The binder covered a face of β-strands on the DUF3859 domain-containing protein from Persicobacter. This surface offered a cluster of hydrophobic side chains, exposed backbone and several acidic residues, with a loop carrying a tryptophan and an arginine alongside.

The target sequence: MARKKKTAEVQMINYGEYEKWDREQLSLPDFKKLTDRVPAELDREFGYVLKISKGKGKRITFRIEHPGVKDEAGRVRPPFTGEVPINKNEYLFYLGDSVFGPTIEDKIGPWRMVTYIDGEQVADKTIYVDPV

The starting binder, a nanobody (VHH): EVKLVESGGGLVQPGGSLRLSCAASGSIFSFFFMGWYRQTPGKQRDLVADIKSSGRTSYGDSVKGRFTISRDNTKNTVYLQMNSLKPEDTAVYYCYGRFFSSDRYWGQGTQVTVSS

The predicted pose of the binder on its target:
Amino acid sequence: MARKKKTAEVQMINYGEYEKWDREQLSLPDFKKLTDRVPAELDREFGYVLKISKGKGKRITFRIEHPGVKDEAGRVRPPFTGEVPINKNEYLFYLGDSVFGPTIEDKIGPWRMVTYIDGEQVADKTIYVDPV
Amino acid sequence: EVKLVESGGGLVQPGGSLRLSCAASGSIFSFFFMGWYRQTPGKQRDLVADIKSSGRTSYGDSVKGRFTISRDNTKNTVYLQMNSLKPEDTAVYYCYGRFFSSDRYWGQGTQVTVSS
Repeated sequence: MARKKKTAEVQMINYGEYEKWDREQLSLPDFKKLTDRVPAELDREFGYVLKISKGKGKRITFRIEHPGVKDEAGRVRPPFTGEVPINKNEYLFYLGDSVFGPTIEDKIGPWRMVTYIDGEQVADKTIYVDPV
Repeated sequence: EVKLVESGGGLVQPGGSLRLSCAASGSIFSFFFMGWYRQTPGKQRDLVADIKSSGRTSYGDSVKGRFTISRDNTKNTVYLQMNSLKPEDTAVYYCYGRFFSSDRYWGQGTQVTVSS
């Protein structure tokens, strides 16, 4: 008897600025401020948290369209991408990045953060890193 | 099932070098963080180095300048090049990974012994 296929349910819990993610903490980074803008200061953490229900066995893919982050040779990197399995039916997913070195200037601008589940877009949020 | 598998540990003389690797078996999924902690008996596990999926690195103070972390996202593998090794680097080295969620994964550990 085939089990009925469930559709994943997605809720954006919060978005904006987060505290730096401590590697030792058991939870996602602590939410700091609801905003679509953060200042271009080292280690400012930003993104969003999705609550995904009924998604076990499905696959998240994501894309971060950064404002022109460069590699060590001075070339603009492609958008950051990745793939993450959903391993439980109540799943919290954090998609984010930070203002990082060695050069802050190439982090200034729009950071468009897009999430898909099994190829279907479920989130699309832009966070702006503003010059100080 | 995702598993982290370390290799490259062993015995080396002071001033020597070792290269550790850690591969995620079972998928090519991306980790937000991958890295290395180390632990000596009776002490807390200390951060050695980690690297974000974006390439940003962090190092513990005692290894900065001597150790280099790198990452191959196509192989879902992280490497630790350990140079100028000292007896105080003797420890079990654990691979660590975290997805874009609260899920955390640890390897079984690999022994590094720096001794004359």

All structures and binding changes were predicted by computer, not measured in the lab. Residues are numbered sequentially along each chain, not by an antibody scheme. Each variant was made from, and compared with, the best design so far, called the parent sequence.

The first mutation was R104F, in CDR3, where the arginine had hydrogen-bonded to the backbone of target R23 and E24. Taken on its own, R104F appeared binding-neutral in the prediction and was not carried forward. The phenylalanine rested against target L26, and binder R98 gained a hydrogen bond to the backbone of target D22. These gains may have offset the lost polar contacts.

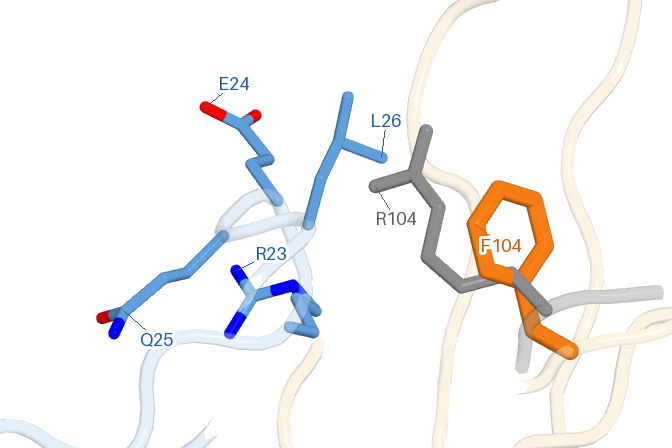
R104F is shown with the old side chain in gray, the new one in orange, and target R23, E24, Q25 and L26 in blue. Only one of the repeated predictions is pictured each time, with dashes for its possible hydrogen bonds; the text counts only contacts that most of the models share.

F100M replaced a CDR3 ring that sat among target F62, V84, F93, Y94 and L95, on a residue whose backbone hydrogen-bonded to that of Y94. The variant's predicted affinity for the target decreased, and it was set aside. No reliable bound structure emerged, but a flexible methionine may have filled this hydrophobic site less well than a broad, rigid ring.

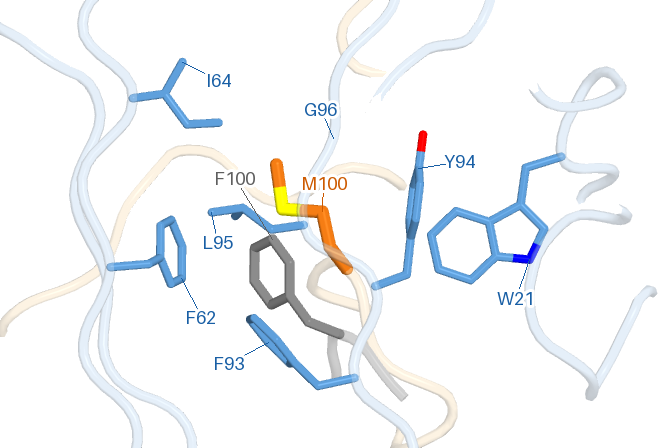
F100M is shown among target F62, I64, F93, Y94 and L95.

F100V put a short, branched side chain in place of the same ring in that cluster. In the model, it rendered the binder less sticky toward the target, so phenylalanine stayed. The variant's placement was uncertain, though valine was plausibly too short to span the site.

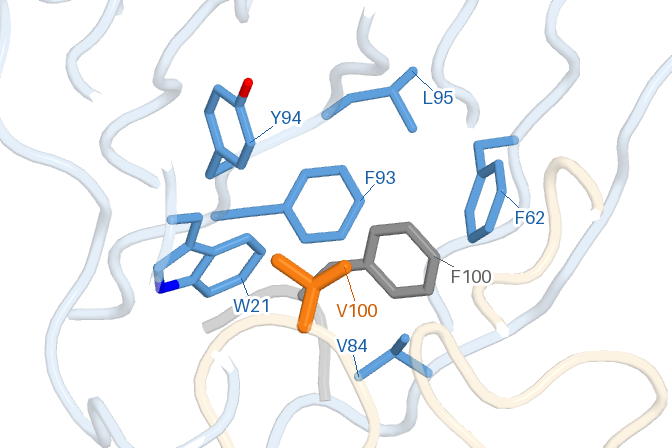
F100V is shown among target F62, V84, F93, Y94 and L95.

F99Y added a hydroxyl to the neighboring CDR3 ring, which lay against target V84 and P85. This variant was one to drop, predicted to bind the target worse. Its contacts could not be read with confidence. The position may have lacked room for a longer side chain.

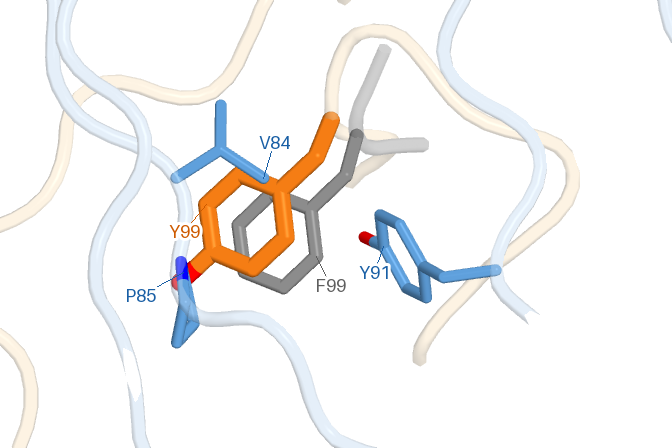
F99Y is shown beside target V84, P85 and Y91.

K52R, R98K and D103E were made together. In CDR2, K52 had formed a salt bridge with target E45 and a hydrogen bond to target S98. In CDR3, R98 had touched target W21 and bonded to the backbone of target Q25, while D103 had hydrogen-bonded to target N87. The predicted consequence was strengthened binding, and this variant became the parent sequence.

Binder R52 kept both of lysine's interactions and added contact with target D97 and a hydrogen bond to the backbone of target G96. Binder K98 stayed against target W21 and bonded to the loop backbone at D22, R23 and Q25, while binder E103 only grazed target N87. Lysine's compact charged tip may have suited that cluster of carbonyls, but this variant could not assign credit to any one mutation.

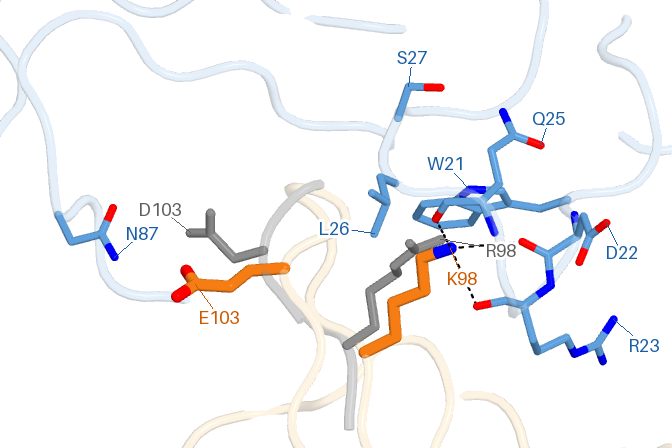
R98K and D103E are shown with target W21, D22, R23, Q25 and N87.

S30K altered a CDR1 serine that lay against target G82 and hydrogen-bonded to the backbone of target E83 through both its own backbone and its side chain. S30K was computed to be strongly unfavorable for binding and was discarded. No dependable complex was obtained. A long, charged side chain probably could not fit where the two backbones came so close.

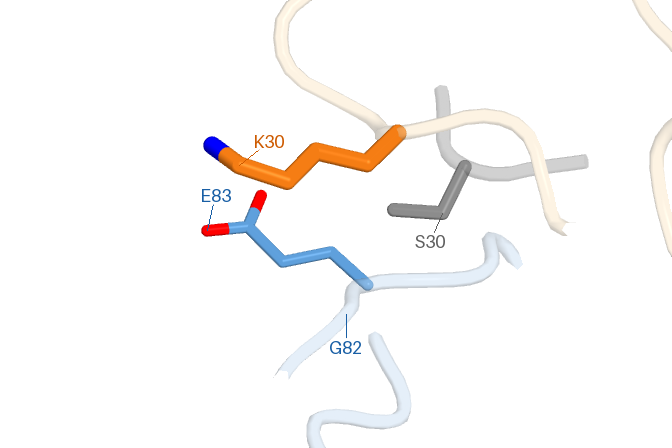
S30K is shown next to target G82 and E83.

F29Y added a hydroxyl to a CDR1 ring resting on target P85. Taken on its own, it appeared to favor binding in the model, and it joined the parent sequence. Tyrosine kept the proline contact, and binder S102 gained one with target W21. Aromatic faces often pair well with proline, but the contacts did not explain the hydroxyl's benefit.

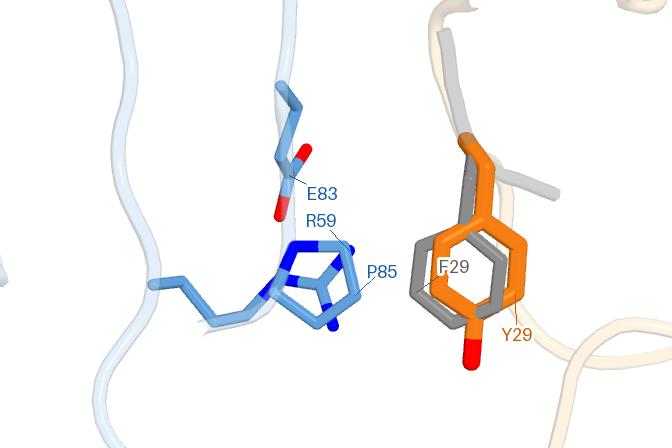
F29Y is shown with target R59, E83 and P85.

E103H replaced the CDR3 glutamate, which in the current parent sequence hydrogen-bonded to target N87. The variant's predicted affinity decreased sharply, so glutamate stayed. The binder could not be placed reliably. With the positively charged target K88 nearby, loss of the negative charge was a plausible cause.

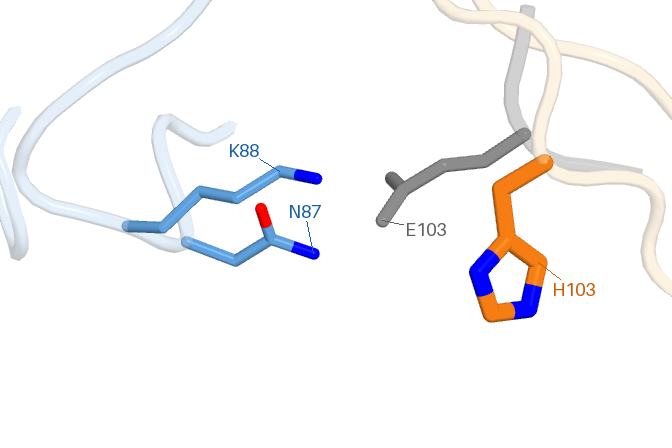
E103H, laid onto the earlier design's pose, is shown with target N87 and K88.

E103D returned that same partner of target N87 to its starting aspartate, keeping the charge on a shorter side chain. It left the modelled binder less sticky toward the target and was not kept. The N87 bond survived and binder F99 gained contact with target V84, but binder R52 and S102 lost contact with target D97 and W21, respectively. Together with the histidine result, this suggested that both charge and reach mattered.

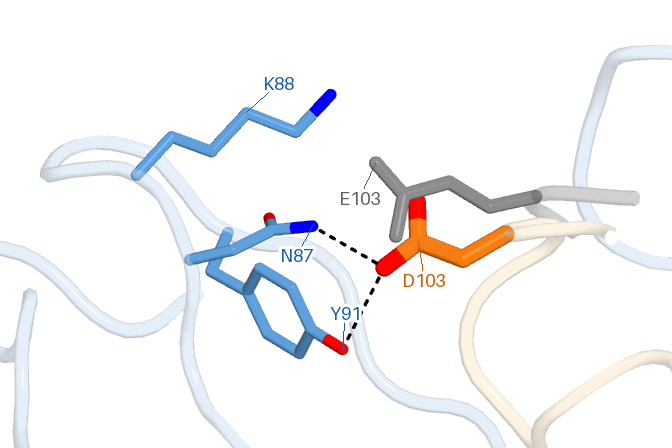
E103D is shown with target N87, K88 and Y91.

F33T removed a CDR1 ring that leaned on target W21 and R23. The variant was a clear drop, expected to bind the target far worse. It gave no trustworthy structure, but threonine probably could not replace the broad surface that phenylalanine had offered the tryptophan and arginine.

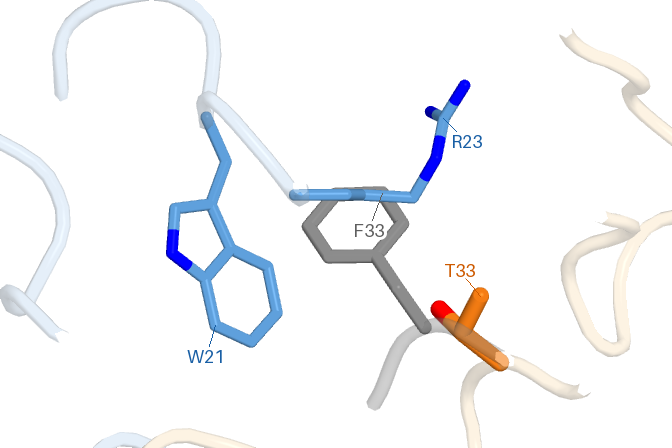
F33T is shown beside target W21 and R23.

Y29L exchanged the CDR1 ring on target P85 for an aliphatic side chain. The computed consequence was weakened binding, and tyrosine stayed. Leucine still touched P85, but binder R52 and S102 lost their contacts with target D97 and W21. Binder R104 traded its salt bridge with target E24 for a bond to that residue's backbone and contact with target L26. A flat ring on the proline may have seated the binder better.

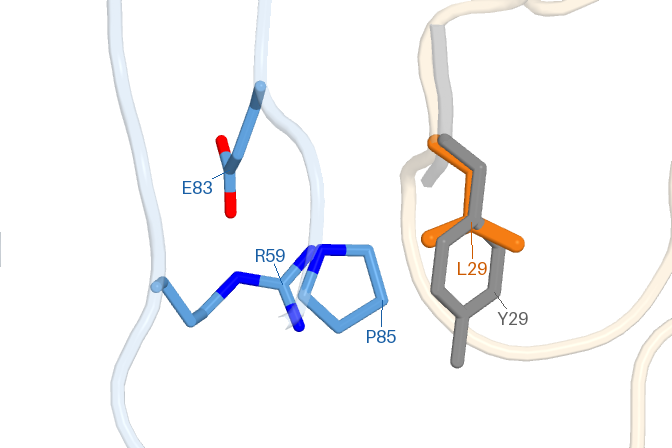
Y29L is shown with target R59, E83 and P85.

F100I, S101N and S102G changed a stretch of CDR3 at once. Binder F100 had occupied the hydrophobic cluster, and S101 had both touched and hydrogen-bonded to target Y91. Binder S102 had met target W21 and S27 and bonded to the backbone of target L26. The combination was predicted to be highly unfavorable for binding and was rejected. No bound arrangement was convincing, and the mutations' effects could not be separated, although the earlier variants at position 100 made the missing ring a suspect.

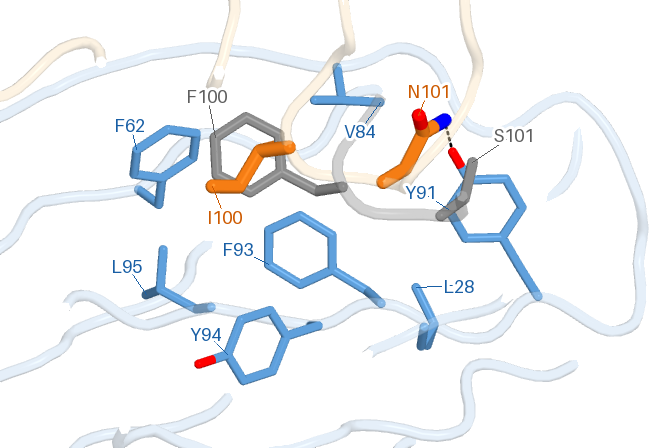
F100I and S101N are shown with target F62, Y91, F93, Y94 and L95.

F99S put a small polar residue in place of the CDR3 ring lying against target P85. Taken on its own, it appeared to favor binding in the prediction, and it entered the parent sequence. Serine merely brushed target W21. Elsewhere, binder I28 met target E83 and binder S102 gained bonds to the backbone of target Q25 and S27, although binder F100 lost contact with target V84. Since tyrosine had fared worse here, less bulk may have let the neighboring residues settle against the target.

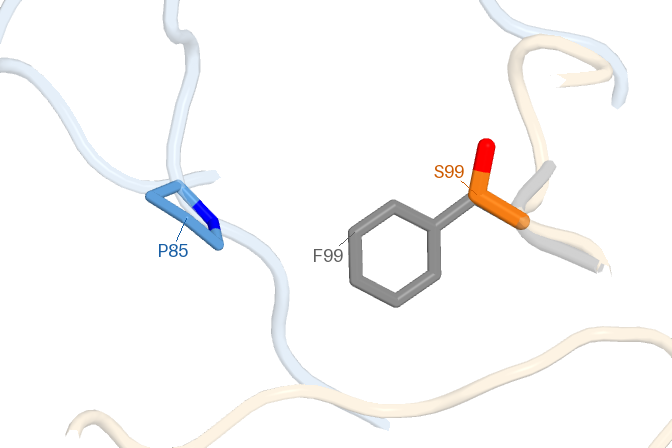
F99S is shown near target P85.

F100L replaced the CDR3 ring, then touching target F62, F93 and L95, with another sizable hydrophobic side chain. The variant's modelled affinity fell steeply, and it was discarded. Leucine kept the F62 and F93 contacts and the backbone bond to target Y94, but no longer reached L95. Among other shifts, binder S54 lost a hydrogen bond to target D97. Hydrophobicity apparently could not substitute for the ring's size and shape.

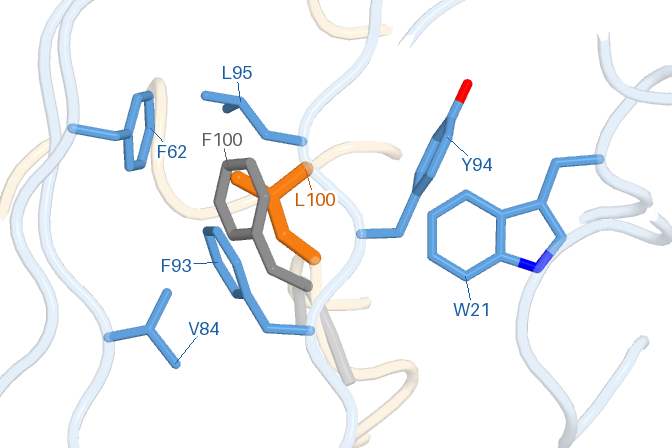
F100L is shown among target F62, V84, F93, Y94 and L95.

S53G removed a CDR2 side chain that had only skimmed target R77. This variant was a keeper, predicted to bind the target better, and became the parent sequence. Glycine made just marginal contact with target F80 and D97, but its surroundings shifted. The backbone of binder S54 switched its hydrogen bond from target R77 to D97, and that serine left target F80 and F100. Binder F32 reached target G96, and framework R71 met target F80. Glycine's backbone freedom may have allowed this rearrangement.

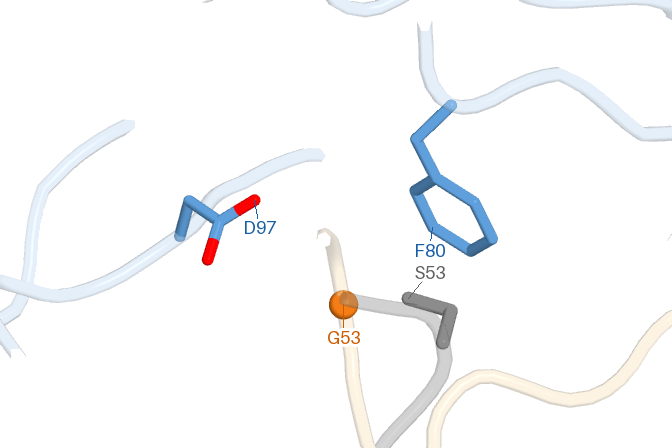
S53G is shown with target F80 and D97.

S54T added a methyl group to the CDR2 serine that now bonded to target D97 through both backbone and side chain. The predicted consequence was preserved binding, and the parent sequence stood. Threonine kept those bonds and also touched target H66 and V69. The shared hydroxyl seemed to matter more than the extra contact.

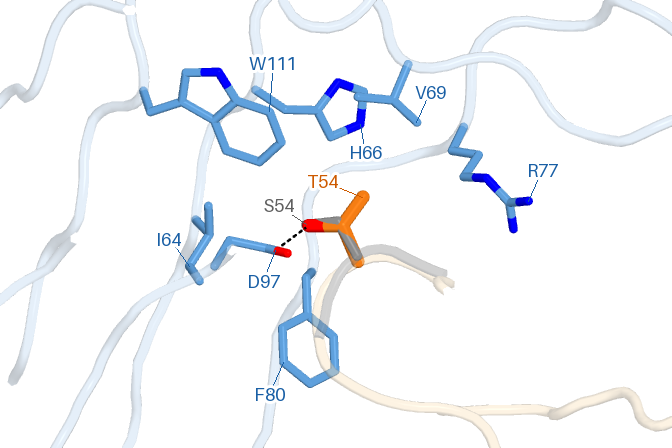
S54T is shown with target H66, V69, R77, F80 and D97.

R52N replaced the CDR2 arginine that formed a salt bridge with target E45. It was computed to be neutral for binding and was not adopted. Asparagine hydrogen-bonded to target D97 instead, while other contacts shifted, with the backbone of binder S54 returning to target R77. The new polar contacts may have compensated for the lost salt bridge.

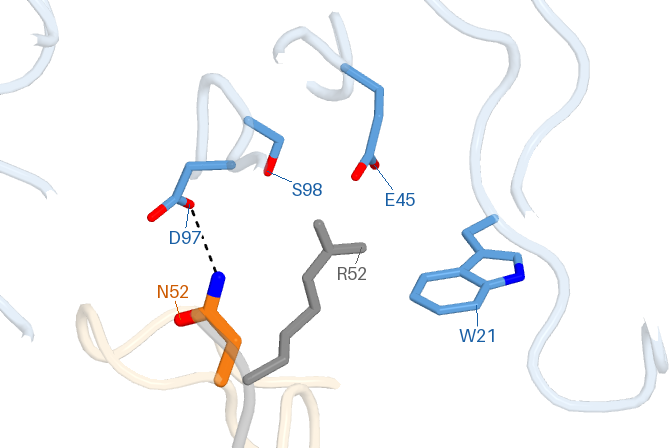
R52N is shown with target W21, E45, D97 and S98.

F100L was tried again in the parent sequence carrying G53, where the ring touched target F62, F80, V84, F93 and L95. Taken on its own, it appeared to disfavor binding strongly in the model, and phenylalanine stayed. Leucine held the backbone bond to target Y94 and this time reached L95, but missed F80 and V84. Binder F32 and R71 also lost their contacts with target G96 and F80. In both backgrounds, leucine seemed to underfill the site.

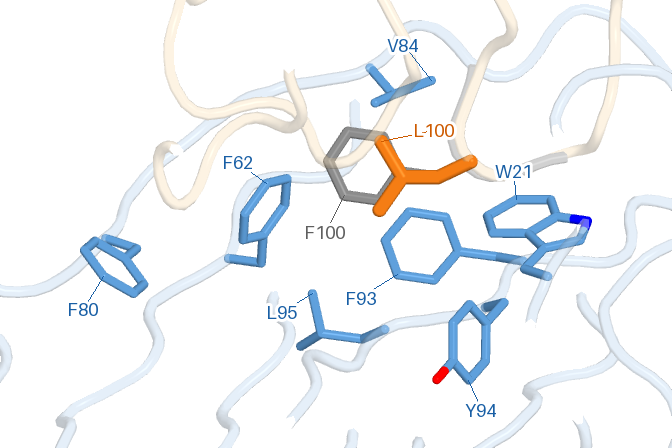
F100L is shown among target F62, F80, V84, F93, Y94 and L95.

The best design overall carried F29Y, K52R, S53G, R98K, F99S and D103E. It was predicted to bind far better than the starting nanobody, and its interface was modelled with confidence.

The final sequence: EVKLVESGGGLVQPGGSLRLSCAASGSIYSFFFMGWYRQTPGKQRDLVADIRGSGRTSYGDSVKGRFTISRDNTKNTVYLQMNSLKPEDTAVYYCYGKSFSSERYWGQGTQVTVSS

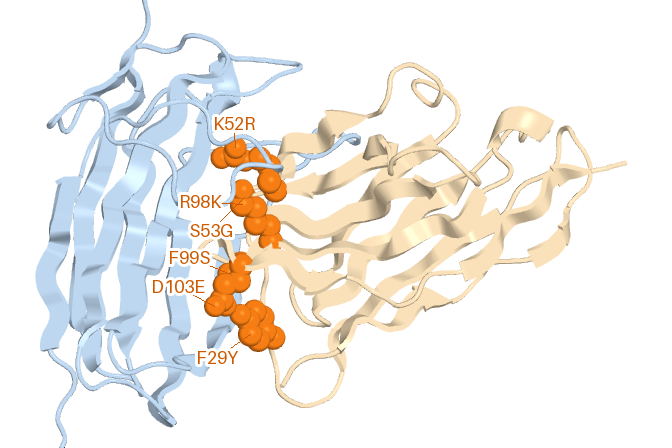
The whole final complex is shown with the target in pale blue, the binder in pale orange and the side chains that differ from the start as orange spheres.

Against this target, the predictions favored a binder anchored by aromatic rings: F100 in the cluster of target F62, F80, V84, F93 and L95, F33 against target W21 and R23, and Y29 on target P85. Backbone pairing joined binder F100 to target Y94 and the small S30 to target E83. Around these anchors, the favored design placed a glutamate at 103, which ended in a salt bridge with target K88, and a lysine at 98 against the backbone of the target loop, though that lysine was never tested alone.

The predictions also favored small residues beside the contact points, serine at binder position 99 and glycine at 53. They tolerated arginine or asparagine at 52, serine or threonine at 54, and arginine or phenylalanine at 104. The changes they argued against were non-aromatic replacements at 29, 33 and 100, a long charged side chain at 30, a bulky ring at 99, and shortening or removing the acid at 103.